Designing a minibinder against a bacterial phosphocarrier protein

The target is a phosphocarrier protein from Alphaproteobacteria. The binding site lies mostly on its helices, where an exposed hydrophobic patch sits beside a group of arginines.

Target sequence: MTDRCVTLCNERGLHARASAKFVRLAGEFDAEVTVDKAGQSVVGTSIMGLMLLAAACGEAIRIRAEGPEAEAAVAALADLVGRGFDE

Starting binder, 75 residues: GDEKVEKLKKAILYIMEEFIKFVKEEDGDDDELVEIAEEFYDELKKYLDKDPKNLGKLYKAFIKFLGDIEKDILD

Predicted starting complex, target first:
């Protein structure tokens, strides 16, 4: 299992469009992605689940992955979050 | 009872269907917002089928989604 903690830096945080970008990127990897915040966990391929985490700008999430491409998935997703979902 | 839950489920799904029509009319059938709205609608249907009594969580998700889309249209 590979994981990384990242802090959201886009003004709107994990809103619908950002969550959709996360889900699409996560789906490109042969890995099962999970996102944790404040003791809650959601599947990284669920747009509804990600939005319900209500992660805001300045808040941290933990991205976890398991599978053949887990390290690549975590790195790519952390980079996406670090770029503020290109917003 | 079960009748009230089923009515509310139908109402939520109806509102979501009409909202998708609205997004298509404003942004076109192949727009990114339409795709996002349709994916959210599919997830909403799954959650309503699995846990019909947890309407508070589903209501929160529905309201948050509408608010997010409103900002995307108005901004």
């Amino acid at each position: 299992m590979t994981d990384r903690c990242v802090t959201l830096c886009n003004e709107r945080g994990l809103h619908a469009r950002a969550s959709a970008k996360f889900v699409r990127l996560a789906g490109e990897f042969d890995a099962e992605v999970t996102v944790d915040k404040a003791g809650q966990s959601v599947v990284g391929t669920s747009i509804m689940g990600l939005m319900l985490l209500a992660a805001a700008c300045g808040e941290a999430i933990r991205i976890r992955a398991e599978g053949p491409e887990a390290e690549a998935a975590v790195a790519a997703l952390a980079d996406l979050v670090g770029r503020g979902f290109d917003e | 009872g079960d009748e009230k839950v089923e009515k509310l489920k139908k109402a939520i799904l109806y509102i979501m269907e009409e909202f998708i029509k609205f997004v298509k009319e404003e942004d076109g059938d192949d727009d990114e917002l339409v795709e996002i709205a349709e994916e959210f609608y599919d997830e909403l249907k799954k959650y309503l089928d699995k846990d019909p009594k947890n309407l508070g969580k589903l209501y929160k998700a529905f309201i948050k989604f509408l608010g997010d889309i409103e900002k995307d249209i108005l901004d």

On the target, I47, M48, M51 and L52 form the patch, just after S46. The basic side comprises R12, R17 and R24, with H15, A16 and A20 among them. The binder meets this surface with its second and third helices. All structures and outcomes here are computed rather than measured, with each change in binding reflecting how a structure prediction model rates that variant's interface.

E43I+K64D, made from the starting design, has far weaker predicted binding. The binder's E43 originally hydrogen bonds to target S46 and the backbone of I47 and M48, while its K64 rests against target M51. Isoleucine cannot make those side-chain bonds, which may explain the loss, but the model cannot place this variant reliably and neither mutation is tested alone. The starting design stays.

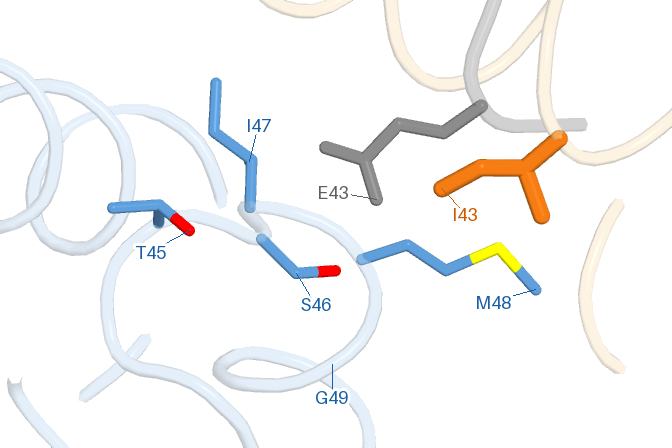
E43I is shown with the old side chain in gray, the new one in orange, and target residues T45 through G49 in blue. Dashes in these pictures mark polar contacts in a single prediction; the text goes by what most predictions agree on, which may be fewer bonds.

With K57L+K71Y, predicted binding is much stronger. Both positions are on the binder's third helix. Y71 lies against target R12 as the lysine did, and L57 only grazes target L52. Elsewhere, binder K60 gains a hydrogen bond to the backbone of L52. Removing positive charges near an arginine-rich surface plausibly helps, though the credit cannot be divided. Both mutations are carried forward in the best design so far.

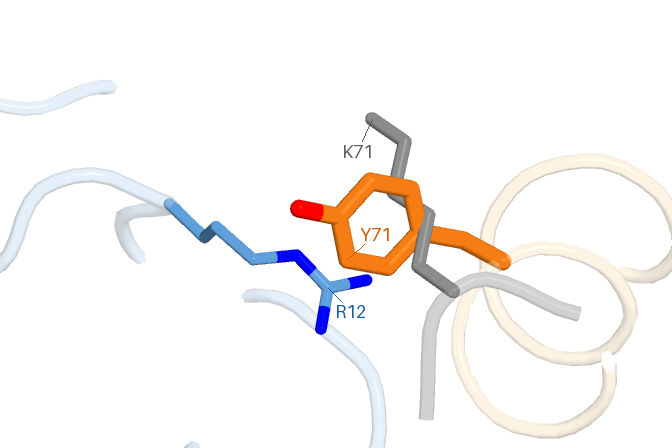
K71Y is shown beside target R12.

L44I+D72S is predicted to be very harmful and is dropped. On the second helix, I44 loses the contact that leucine makes with target M48. On the third, S72 gives up the aspartate's salt bridges to target R12 and R17. Either the lost packing or the lost charge pairing could account for the result.

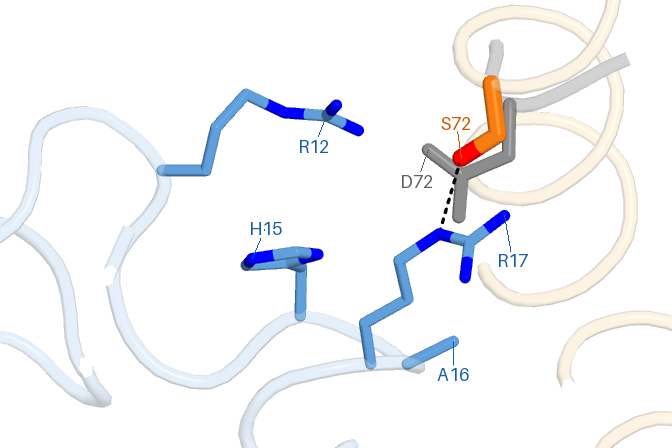
D72S is shown with target R12, H15, A16 and R17.

F40V+A61G is much less likely to bind, by the model, than the best design so far. The binder's F40, on the second helix, covers target M48 and M51, whereas the smaller valine meets I47 instead. Binder position 61 makes only glancing contact as either alanine or glycine. The pair probably leaves the hydrophobic patch underfilled, and glycine may also loosen the third helix.

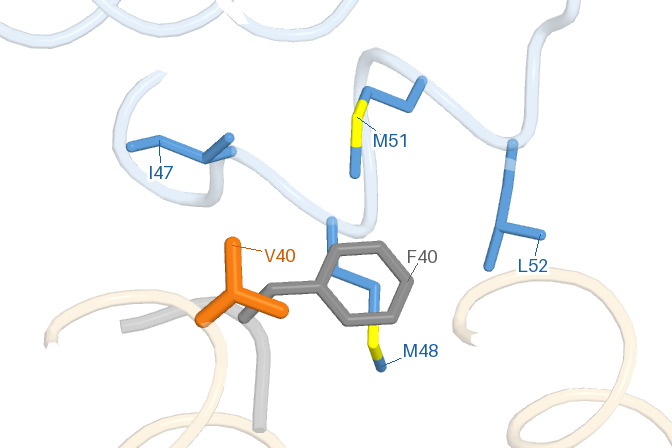
F40V is shown with target I47, M48, M51 and L52.

Y47M weakens predicted binding. The tyrosine on the binder's second helix lies against target M48, which the methionine hardly reaches. A broad, rigid ring seems to cover this exposed side chain better than a flexible chain can, and Y47 stays.

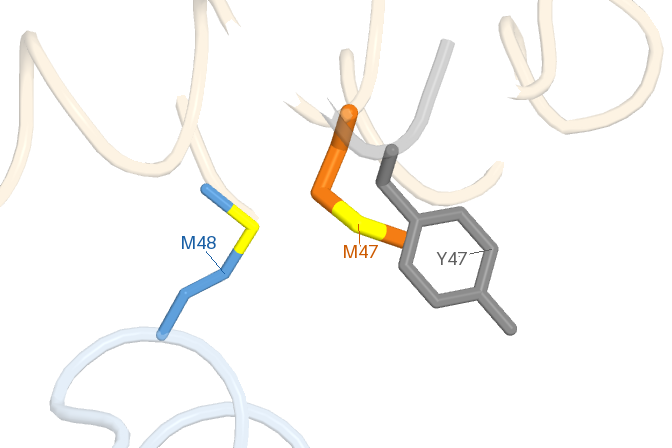
Y47M is shown next to target M48.

A61T is predicted to be helpful. Where alanine on the third helix only brushes target L52, threonine fits against both M51 and L52. Nearby, binder L57 gains contact with target L52, and binder F65 with target A16 and M51. The slightly larger side chain appears to fill a gap over the patch. T61 joins L57 and Y71 in the best design so far.

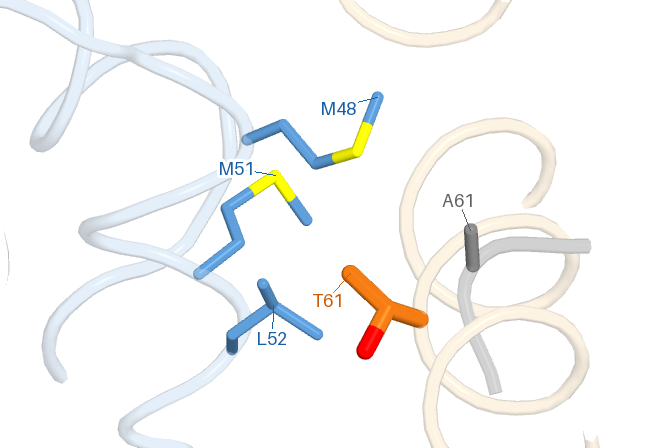
A61T is shown with target M48, M51 and L52.

D68W makes predicted binding far weaker. The binder's D68, on the third helix, forms a salt bridge with target R12, sits against H15 and A16, and hydrogen bonds to the A16 backbone. Tryptophan touches A16 and M51 but makes neither polar interaction. Binder L57 and T61 also lose their hold on the patch, suggesting that the bulky ring disturbs the seating of the helix.

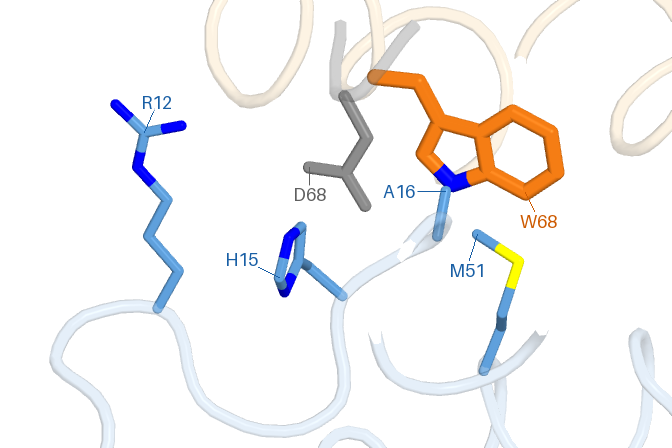
D68W is shown with target R12, H15, A16 and M51.

By the model, E43M is much less likely to bind. Methionine still touches target S46 and M48, but the hydrogen bonds to S46 and the backbone of I47 and M48 are gone. Backbone NH groups at the start of a helix are good partners for a carboxylate, and this single mutation suggests that nonpolar contact cannot replace that pairing.

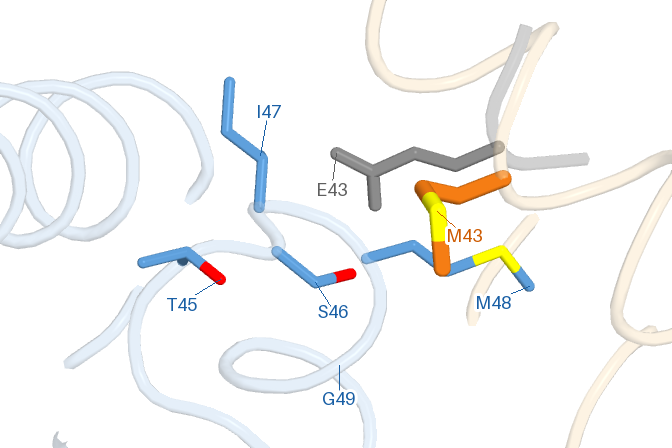
E43M is shown against target T45 through G49.

Predicted binding also falls steeply with D68P, and the model finds no dependable arrangement for the complex. There are therefore no new contacts to interpret. Proline removes the carboxylate that engages target R12 and the A16 backbone, and it may distort the binder's third helix as well.

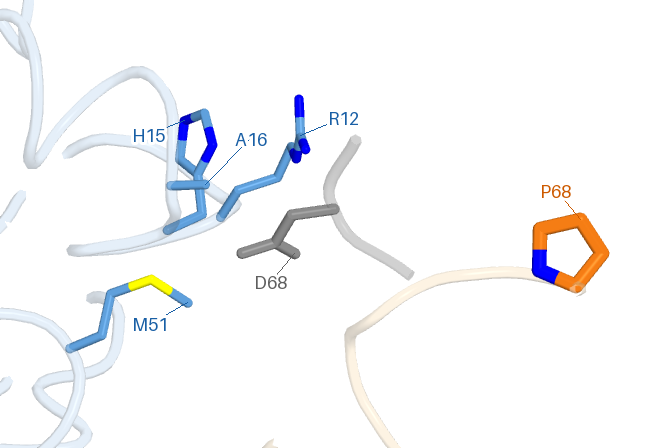
D68P, laid onto the earlier design's pose, is shown with target R12, H15, A16 and M51.

E39Q+L57V is predicted to be harmless, with no real gain. On the second helix, Q39 keeps the contact with target I47 but loses the glutamate's salt bridge to R24. Binder V57 has only a light touch on target L52 compared with leucine. Both interactions appear to have some latitude, but the mutations are not carried forward.

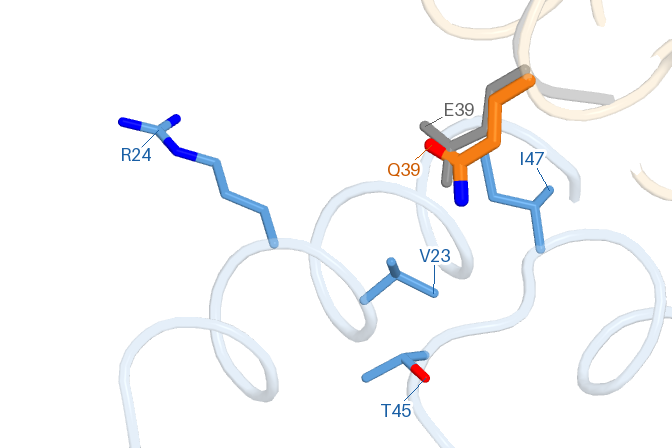
E39Q is shown with target V23, R24, T45 and I47.

For F65N+Y71E, predicted binding is much weaker. The binder's F65 spans target A16 and M51, while asparagine retains only M51. Binder E71 scarcely reaches target R12, despite a charge that should suit it. Losing aromatic surface from the third helix is a likely cause, though the share of each mutation is unknown.

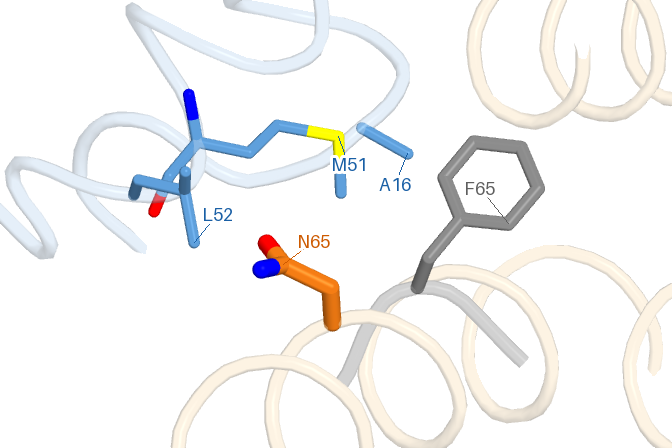
F65N is shown with target A16, M51 and L52.

L58P+Y71T is predicted to do substantial harm. Binder T71 still contacts target R12, and position 58 is marginal to the interface before and after. Binder T61, however, comes away from target M51 and L52. Proline may disrupt the third helix and shift this neighbor, although the loss of the tyrosine ring could also contribute.

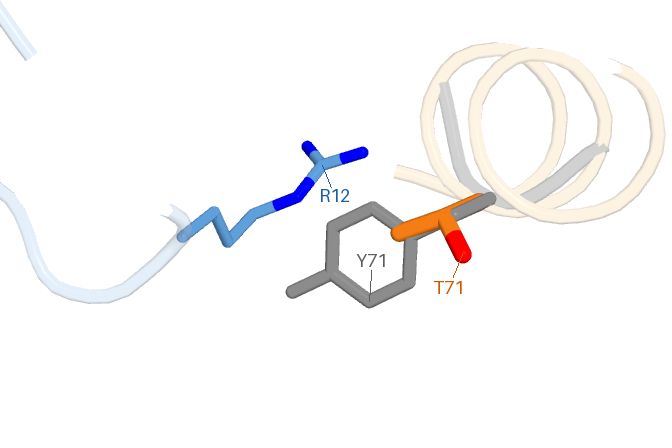
Y71T is shown beside target R12.

D68Q leaves the design far less likely to bind, by the model. Glutamine preserves the contacts with target H15 and A16, including the backbone hydrogen bond, but loses the salt bridge to R12. The hydrogen bond alone therefore seems insufficient, and the aspartate's charge, its short reach or both probably matter.

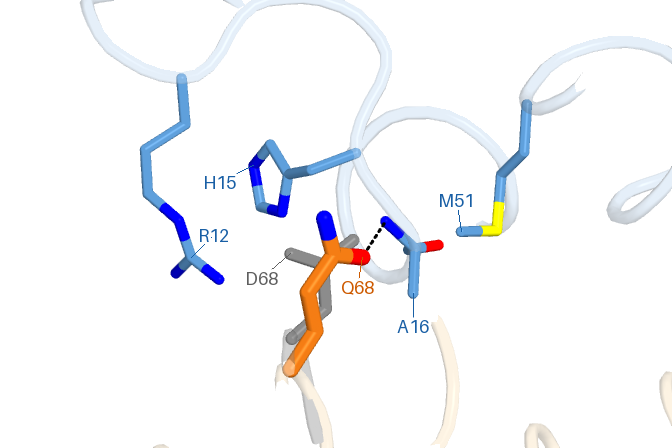
D68Q is shown with target R12, H15, A16 and M51.

F40Y+F65V sharply weakens predicted binding. Binder Y40 stays against target M48, while V65 keeps target M51 and loses A16. Binder L44 and T61 also lose contact with target M48 and M51, respectively. An added hydroxyl may fit poorly in this nonpolar region, or valine may be too small to replace the ring. The pair does not distinguish these explanations.

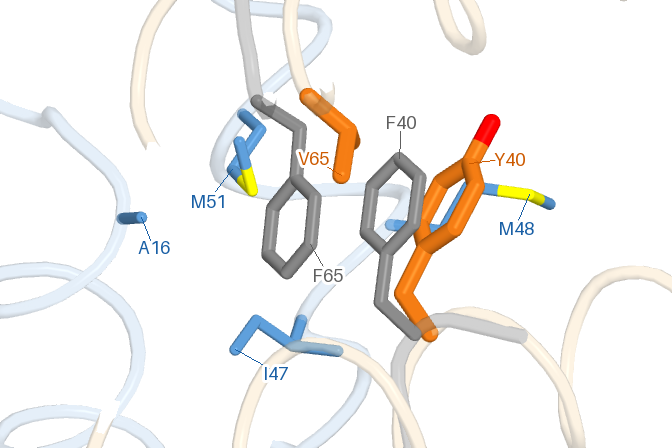
F40Y+F65V is shown with target A16, I47, M48 and M51.

E26N+E43D strengthens predicted binding. Position 26, on the binder's first helix, has no consistent contact with the target in either form. D43 keeps the hydrogen bonds to target S46 and the backbone of I47 and M48 using a shorter side chain. Binder Y47 now meets target G49, while binder L58 and T61 settle against target L52 and M48, respectively. Aspartate may draw the surfaces closer, though a contribution from N26 cannot be excluded. Both mutations enter the best design so far.

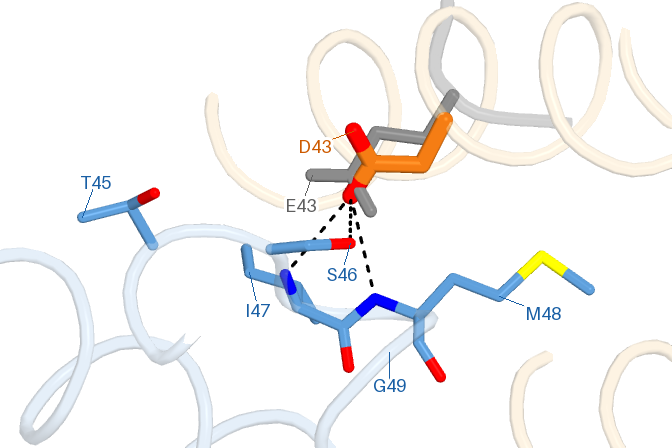
E43D is shown against target T45 through G49.

I36Y is predicted to be strongly harmful. Isoleucine on the second helix rests on target A20. Tyrosine keeps that contact and extends to R17 and R24, and binder E35 gains a salt bridge to target R24. These added contacts do not explain the loss, although the ring may be too large to sit comfortably here.

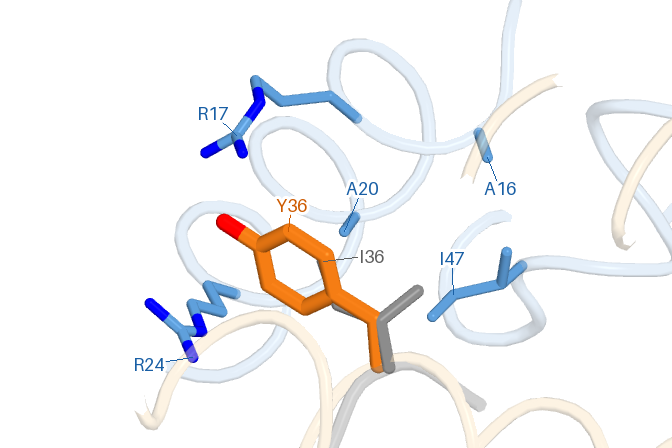
I36Y is shown with target A16, R17, A20, R24 and I47.

With E39Q+L58V, predicted binding is essentially unchanged. Binder Q39 again holds on to target I47 without the salt bridge to R24, and V58 keeps target M48 while losing L52. This adds to the evidence that the salt bridge from position 39 is dispensable. Neither mutation is kept.

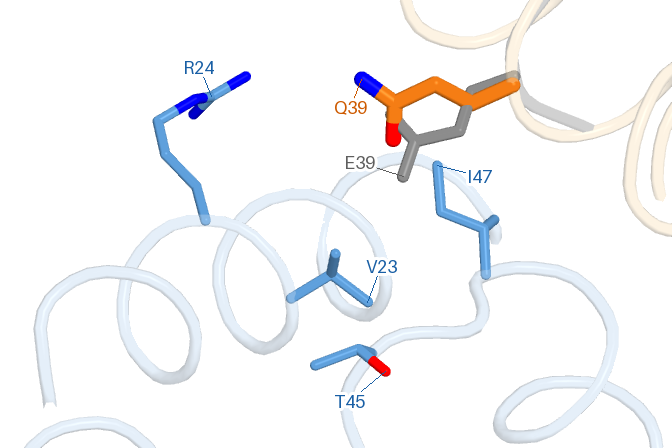
E39Q is shown near target V23, R24, T45 and I47.

E32Y+D68E is less likely to bind, by the model. On the second helix, E32 only skims target R17, and tyrosine spreads similarly faint contact over R17, A20, K21 and R24. Binder E68 keeps the hydrogen bond to the target's A16 backbone and forms a salt bridge to R12, which D68 no longer makes in the best design so far. However, it loses the packing against A16, and binder Y71 and D72 lose their interactions with R12. The longer acid may compete with its neighbors for that arginine, but its effect is not isolated from E32Y.

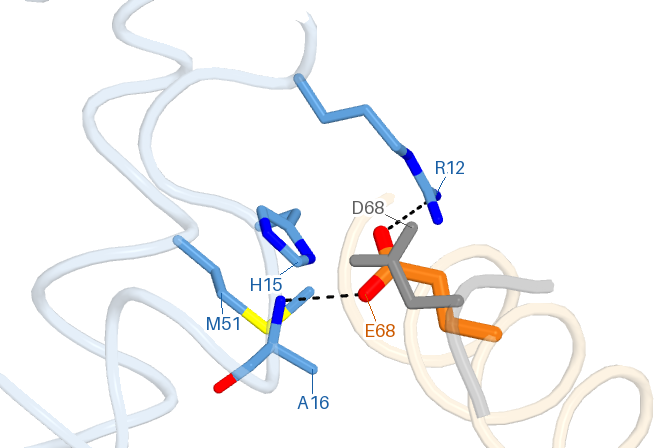
D68E is shown with target R12, H15, A16 and M51.

The best design overall carries E26N+E43D+K57L+A61T+K71Y. Its predicted binding is far stronger than that of the starting design, and its interface is modelled with confidence.

Final binder: GDEKVEKLKKAILYIMEEFIKFVKENDGDDDELVEIAEEFYDDLKKYLDKDPKNLGLLYKTFIKFLGDIEYDILD

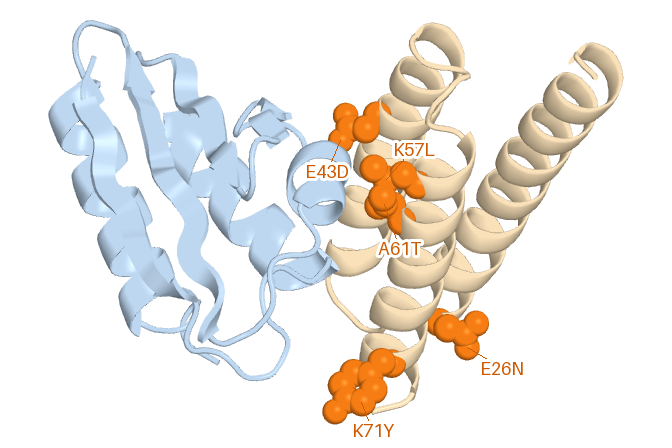
The whole final complex is shown with the target in pale blue, the binder in pale orange, and the side chains that differ from the start as orange spheres.

The predictions favor a binder that covers the target's hydrophobic patch and places short acidic side chains against the exposed backbone nearby. Binder position 43 calls for a carboxylate facing target S46, I47 and M48, with aspartate in the best design and glutamate also making the hydrogen bonds. Binder position 68 favors aspartate beside target H15 and A16, and every variant replacing it fares worse in the model. Binder Y71 and D72 supply a ring and a negative charge at target R12, although the evidence for both comes from paired mutations.

Over target M48, M51 and L52, the model favors tyrosine at binder position 47 and threonine at 61, each supported by a single mutation. Paired variants also support keeping the binder's F40, L44 and F65. Isoleucine is preferred to tyrosine at binder position 36, while glutamine at 39 is tolerated alongside valine at 57 or 58. The predictions argue against removing the charge at 43 or 68, shrinking the aromatic side chains over the patch, and putting proline or glycine into the third helix.